Mutating a nanobody against a cadherin domain-containing protein

The target was a cadherin domain-containing protein from a Fimbriimonadaceae bacterium, and the sequence used may represent a single domain.

Target sequence: MKTWQVIAAASAVYLGGCAGFAAYVPDGNTNTGGTPLQCAAITLSTNTNPQAPQGSDTEEVLQITNGQVNTLHGRSPGDAVVTLSITGLPNGLGFTFADGETQPTRTVPLNSTWNEDIHYLPDGTIQPGDYQVTIRAQEQGCPAVTQNVTVSVIGGG

Starting nanobody: EVQLLESGGGLVQPGGSLRLSCAASGRTSGIFAMGWFRQAPGKGREFVATIIWLVGRPYYGDSVKGRFTISRDNSKNTAYLQMNSLRAEDTAVYYCAALVNQQLSVRDPDNFDYWGQGTQVTVSS

Structure prediction before any mutation:
Amino acid sequence: MKTWQVIAAASAVYLGGCAGFAAYVPDGNTNTGGTPLQCAAITLSTNTNPQAPQGSDTEEVLQITNGQVNTLHGRSPGDAVVTLSITGLPNGLGFTFADGETQPTRTVPLNSTWNEDIHYLPDGTIQPGDYQVTIRAQEQGCPAVTQNVTVSVIGGG
Amino acid sequence: EVQLLESGGGLVQPGGSLRLSCAASGRTSGIFAMGWFRQAPGKGREFVATIIWLVGRPYYGDSVKGRFTISRDNSKNTAYLQMNSLRAEDTAVYYCAALVNQQLSVRDPDNFDYWGQGTQVTVSS
């Protein structure tokens, strides 16, 4: 592997063959912004401004895509095993992933999309308004991938 | 404080049916979900079924899906579990439970705040 490429060439500093330590580009980790090599390139897509009437079950789909990733080949490359979660829920706003779960684990094969049914469940006590929540998908040992969502709770009473 | 009153257990032959009821009383306006968990001797509590109270969305454990149906009657603050095609492995004490915190999983018995007394269901030939 020829790891020392070339940003070091910008400083042009180490002309000798001794500059071999200056530039390391780990194999395969392009979609995580400096995340360790074995993290999948997960992307999330969903309705980012669901309209949720008080006392209702507002159903949406969260798409979890495992895109093209050059992972380090010392692991089973391809499948991503992610734990889903949500943060920032205010009092009065319930939420579940599929099957009533709050931190489920999903396996998403390489170049595949998992469709996750999700549910926003505002009760009768939450005041109508806009609430920021964050949906997370995280492989163990990797940074979480997040999707911000503004839930608009609308009045029904 | 919520009190849960259960009824409907008993002895039944394999393939038979039973219907459990769970009536909630007291400060019921805060209930997010109600349902049943079951416990066979020497085992932990197993998720059977829950229903999101306000909207009526049900969830089922894998072992009972397709055979059991949970429902509720909001006017009576009562949940019902219709158990069909009963098998020997369904033998357990069934506990009604209620969950207040709308941000917790409805599948984990440790999240539930109020519990009924339990009712024995026995499936035996």

Both chains are numbered sequentially, without an antibody numbering scheme. The target site combined strand residues, including L93 to T96, H119, L121 and P122, with loops rich in glycine and acidic residues. All structures and binding effects described here came from calculation, not experiment.

In the starting binder, F32 of CDR1 rested on target L121. CDR2 reached target G55 to D57, E59, T96, D99, G100 and H119, while CDR3 ran along target L89 to G94 and D99 to T102 and also met D123. This design was the first running best.

Mutant 1. Y59D/Q103N replaced a binder tyrosine that hydrogen-bonded to target T96 and lay against D99 and G100, and a glutamine that bonded to the backbone of target L89, P90 and L93. The predicted effect was strongly negative, and no reliable complex emerged. Aspartate may have been repelled by target D99, and asparagine may have been too short to reach the backbone.

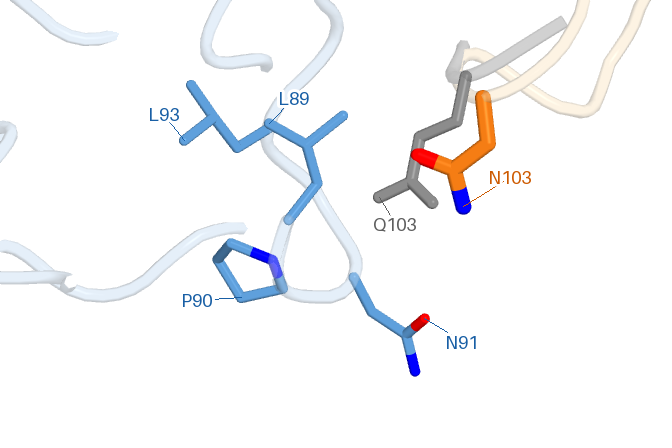
Q103N laid onto the earlier design's pose, with the old side chain gray, the new one orange, and target L89, P90, N91 and L93 blue. These views use one predicted model apiece and draw its polar contacts as dashes; a bond that most other predictions lack is treated as absent in the text.

Mutant 2. F32L/Q103E altered the binder ring resting on target L121 and the same backbone-binding glutamine. This was a far poorer predicted binder, with no dependable pose. Glutamate cannot donate hydrogen bonds to backbone carbonyls as glutamine can, a plausible cause, though losing the ring may also have mattered.

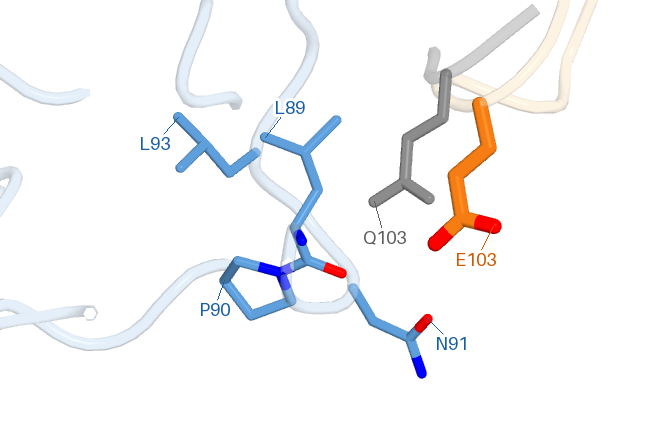
Q103E laid onto the earlier design's pose, beside target L89, P90, N91 and L93.

Mutant 3. S29D/F112M changed binder residues in CDR1 and CDR3, neither in steady contact with the target. The pair was predicted to be harmless but brought no gain, so it was not kept. The new residues also stayed off the interface, which probably explains the tolerance.

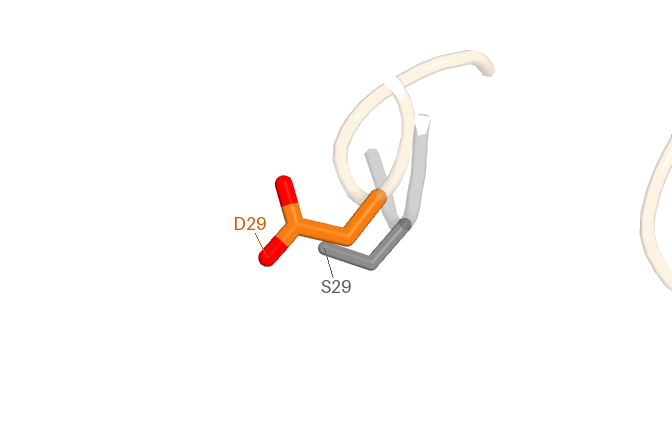
S29D, with no target residue near enough to be drawn.

Mutant 4. L54F/D110G exchanged a CDR2 leucine that touched target G55 and a CDR3 aspartate with no regular target partner. The result was computed to be favorable and became the running best. Binder F54 kept target G55 and also reached L121, P122 and D123, while binder G110 made no steady contact. Broader packing by the ring is a likely reason, but removing a negative charge from a binder facing an acidic site could also have helped.

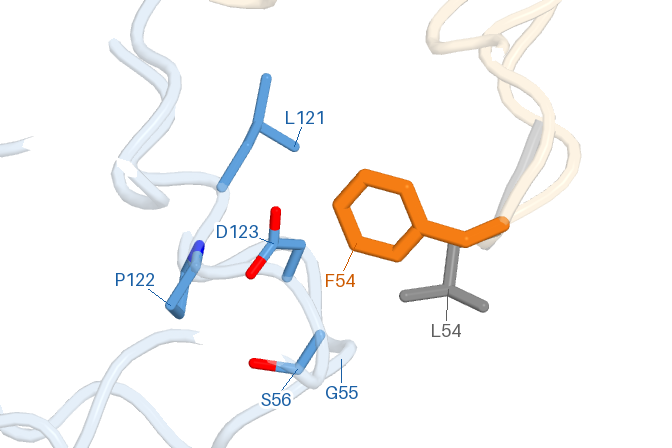
L54F among target G55, S56, L121, P122 and D123.

Mutant 5. F32W/Y59K enlarged the binder ring on target L121 and replaced the tyrosine lying against target D99 and G100. The mutations were predicted to weaken binding greatly, and the nanobody could not be placed reliably. Tryptophan may have been too bulky, or lysine, despite its suitable charge, a poor substitute for a flat ring.

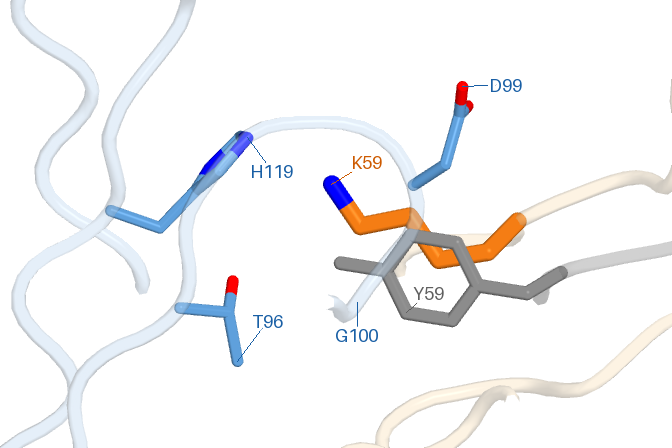
Y59K near target T96, D99, G100 and H119.

Mutant 6. Y59N/S105T changed that tyrosine again, along with a CDR3 serine that hydrogen-bonded to the backbone of target G100 and touched T102. The pair was computed to be highly unfavorable, leaving the pose uncertain. Asparagine offers less packing surface than a ring, and threonine's extra methyl might have crowded the target loop.

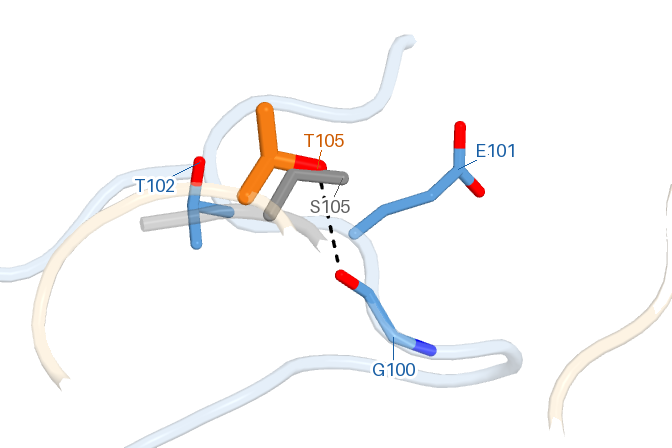
S105T beside target G100, E101 and T102.

Mutant 7. Q103H/F112M replaced the binder glutamine that touched target L89 and bonded to the backbone of P90 and L93, plus a phenylalanine outside the interface. The predicted effect was strongly positive, and both mutations joined the running best. Binder H103 kept the same contacts and M112 had no steady ones, so contacts alone did not explain the gain. Since F112M had been part of a neutral pair in mutant 3, histidine was the likelier source, perhaps because its ring presents hydrogen-bonding groups more rigidly.

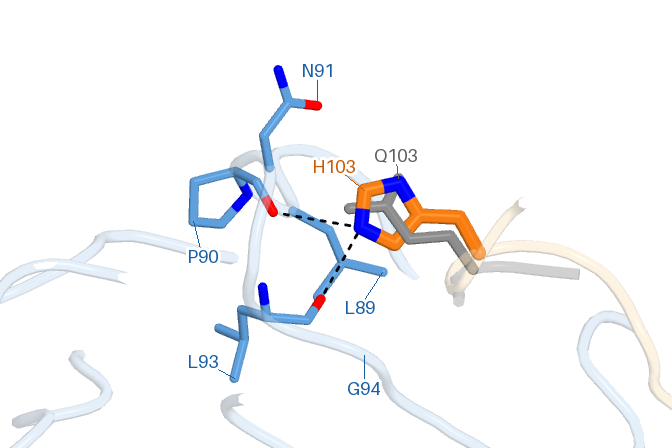
Q103H with target L89, P90, N91, L93 and G94.

Mutant 8. F54Y/H103Q added a hydroxyl to the binder ring covering target G55 and L121 to D123, and restored glutamine beside target L89, P90 and L93. This was a poorer predicted binder. Its Y54 bonded to the backbone of target L121 but left G55, and its Q103 bonded to the backbone of target L89 and P90 but not L93. The reversal fitted a preference for histidine, leaving the hydroxyl's own effect unclear.

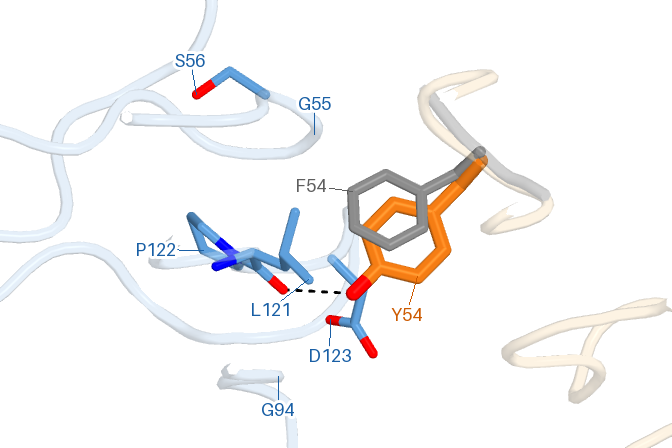
F54Y with target G55, S56, G94, L121, P122 and D123.

Mutant 9. Y59S/H103I removed the binder ring at target T96, D99 and G100 and the histidine bonded to the backbone of target P90 and L93. It was predicted to be very harmful, and no trustworthy complex resulted. Isoleucine's side chain cannot form hydrogen bonds, and serine covers little surface, so either could have been responsible.

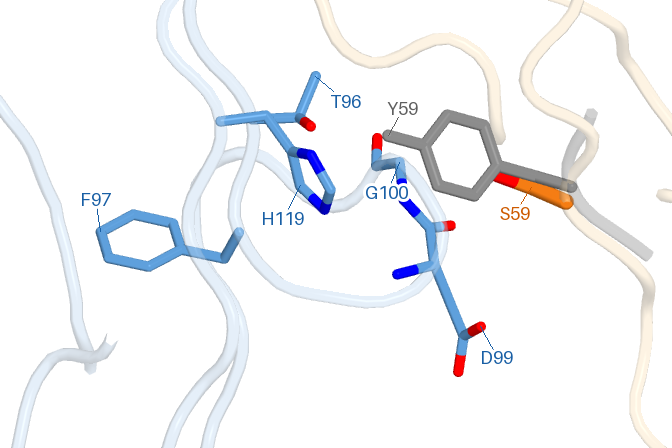
Y59S near target T96, F97, D99, G100 and H119.

Mutant 10. S29D/F54I changed a binder serine off the interface and the phenylalanine spanning target G55 and L121 to D123. The predicted effect was negative. Binder I54 retained target G55 and D123 but lost L121 and P122, and a salt bridge from binder K65 to target D99 disappeared. With S29D tolerated earlier, reduced packing was the more probable cause.

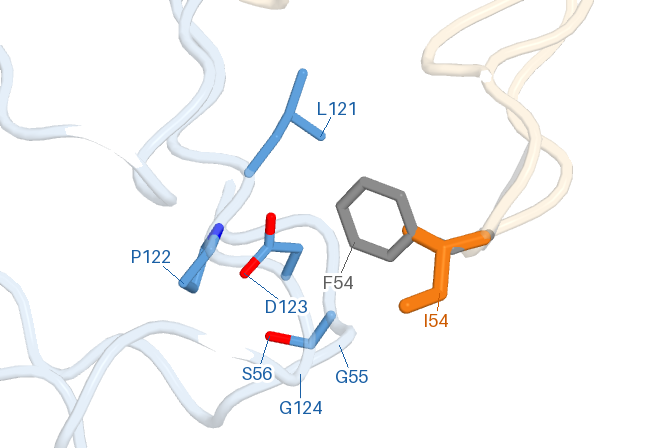
F54I among target G55, S56 and L121 to G124.

Mutant 11. L104M/R107W replaced a CDR3 leucine that grazed target T102 and an arginine that lay along target D99 to E101, bonding to the D99 backbone and forming a salt bridge with E101. The pair was predicted to weaken binding sharply and gave no settled pose. Tryptophan could not supply the positive charge that this acidic loop probably favored.

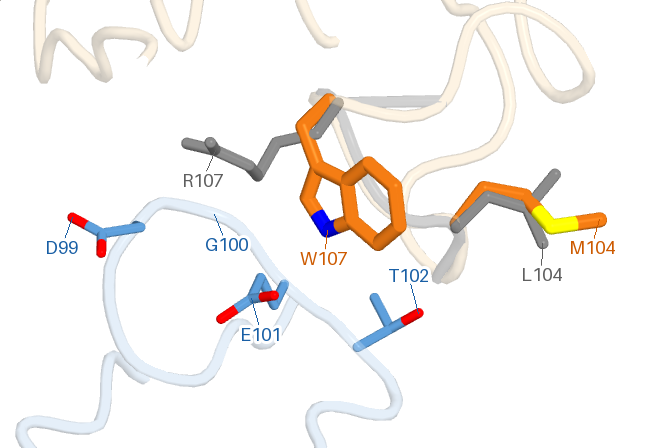
R107W and L104M beside target D99, G100, E101 and T102.

Mutant 12. R57S/V106N changed a CDR2 arginine, salt-bridged to target D57 and E59 and hydrogen-bonded to H119, and a CDR3 valine that sat against target G100 and paired with its backbone. The outcome was computed to be very unfavorable, with no credible pose. Lost charge pairing is a reasonable explanation, although asparagine could also have disturbed CDR3.

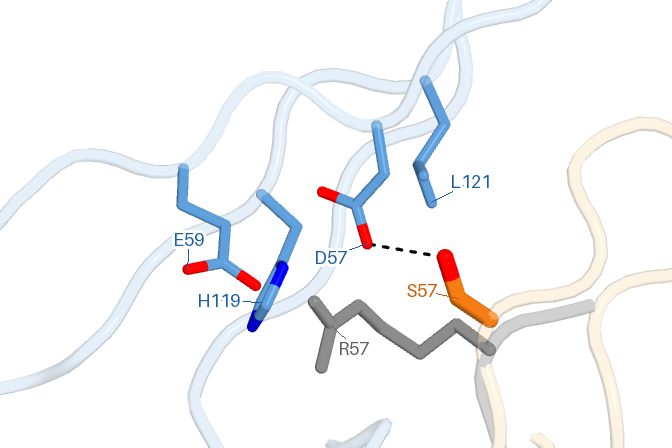
R57S with target D57, E59, H119 and L121.

Mutant 13. F54M/R107K substituted the binder ring at target G55 and L121 to D123, and the arginine along target D99 to E101. This was a much poorer predicted binder. Yet methionine reached the same residues, and lysine kept the salt bridge and backbone bond, though its contact with target G100 went, as did the bridge from binder K65 to target D99. Such small differences hardly explained the drop, but the flat shapes of phenylalanine and arginine may have mattered.

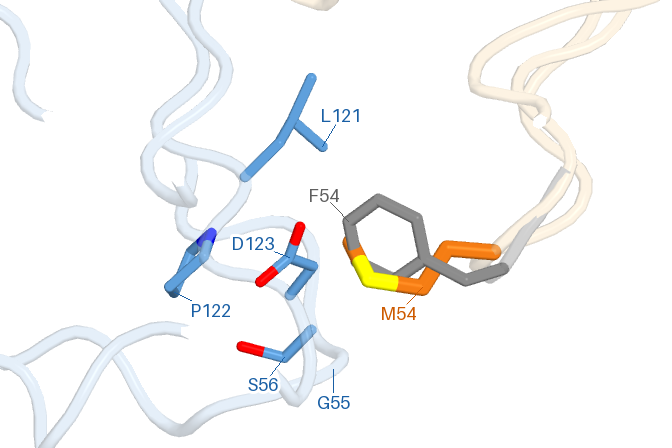
F54M among target G55, S56, L121, P122 and D123.

Mutant 14. F54L/V55I returned the same binder ring to leucine and enlarged the neighboring valine, which touched target S56 and D57. The combination was predicted to be harmful. Binder L54 only brushed target G55, while binder I55 added target G55 and L121, and binder Y59 gained packing on target T96. Hydrogen bonds from binder R57 to target H119 and binder Q102 to target D123 were lost. The added packing apparently could not replace the ring.

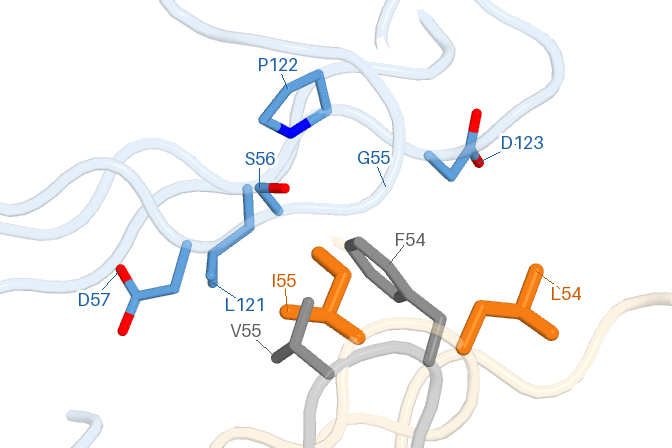
V55I and F54L with target G55 to D57 and L121 to D123.

Mutant 15. F54R/S105R put arginines in place of the binder ring near target L121 and the serine that hydrogen-bonded along target G100 to T102. The predicted effect was severely negative, and the binding mode was unresolved. Even on an acidic surface, long charged side chains probably fitted poorly on a hydrophobic patch or against a closely held loop.

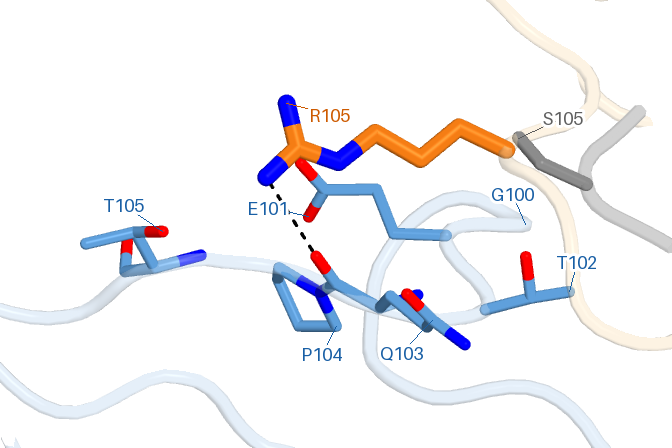
S105R beside target residues G100 to T105.

Mutant 16. F54L/L104G shrank the binder ring over target G55 and L121 to D123 and removed the side chain skimming target T102. The mutant was computed to be highly unfavorable and had no reliable pose. F54L had accompanied a milder loss in mutant 14, suggesting that glycine loosened CDR3, although V55I may have cushioned that earlier result.

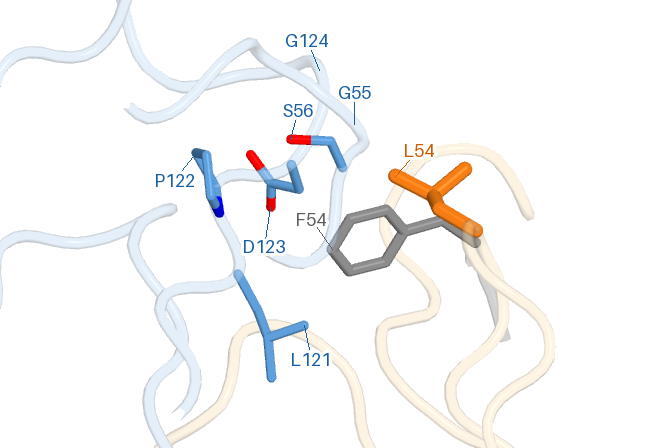
F54L near target G55, S56 and L121 to G124.

Mutant 17. R57E/R107L replaced the binder arginine paired with target D57 and E59 and the one paired with target E101. Binding was predicted to weaken drastically, with no convincing complex. Glutamate probably faced repulsion from the target's acids, while leucine could form no salt bridge.

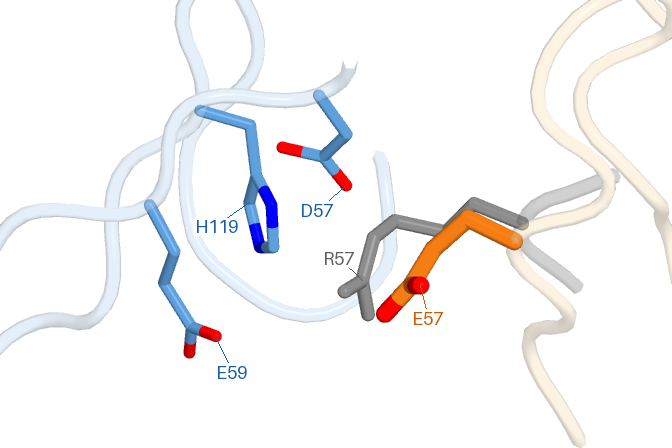
R57E with target D57, E59 and H119.

Mutant 18. Y59H/L104V changed the binder tyrosine at target T96, D99 and G100 and the leucine lightly touching target T102. It was a better predicted binder and became the running best. Binder H59 still lay on target D99 and G100, and binder V104 still grazed target T102. The hydrogen bond to target T96 passed to binder R57, and binder Q102 gained a backbone pairing with target F95. Meanwhile, binder R57 lost its packing on target D57 and its bridge to E59, and binder K65 lost its bridge to target D99. A smaller ring may have let the interface settle differently, though neither mutation was tested alone.

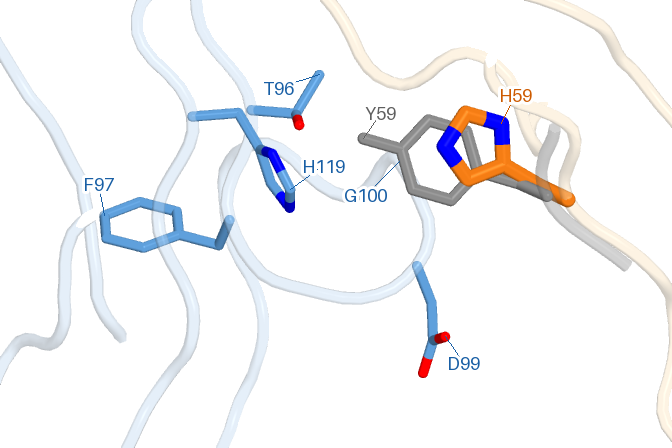
Y59H near target T96, F97, D99, G100 and H119.

The best design overall was mutant 18, which carried L54F/Y59H/Q103H/L104V/D110G/F112M and was a far better predicted binder than the start, with a confidently modelled interface.

Final sequence: EVQLLESGGGLVQPGGSLRLSCAASGRTSGIFAMGWFRQAPGKGREFVATIIWFVGRPHYGDSVKGRFTISRDNSKNTAYLQMNSLRAEDTAVYYCAALVNQHVSVRDPGNMDYWGQGTQVTVSS

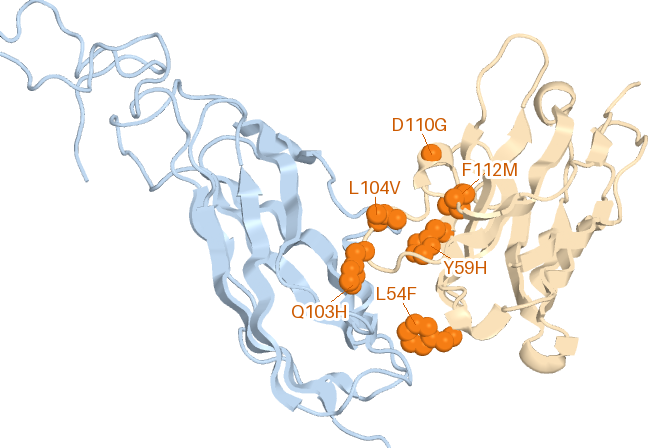
The whole final complex, with the target pale blue, the binder pale orange and the side chains that differ from the start as orange spheres.

For this target, the predictions favored flat rings at several binder positions: phenylalanine at 54 to cover target G55 and L121 to D123, histidine at 103 to bond to the backbone of target P90 and L93, and histidine or tyrosine at 59 against target D99 and G100. They also favored keeping binder R57 and R107 opposite target D57 and E101. Binder F32, V55, Q102, S105 and V106 completed the interface through packing and hydrogen bonds, many involving backbone, whereas positions 29, 110 and 112 tolerated the changes tried.

Because the mutations came in pairs, individual preferences remain inferences. Within that limit, the predictions argued against aliphatic or charged residues at binder position 54, losing the ring at 59, replacing histidine at 103 or either arginine, glycine at 104, and extra bulk at 105. The favored binder laid rings against the target's surface, offered hydrogen bonds to its exposed backbone, and met its acidic loops with well-placed arginines.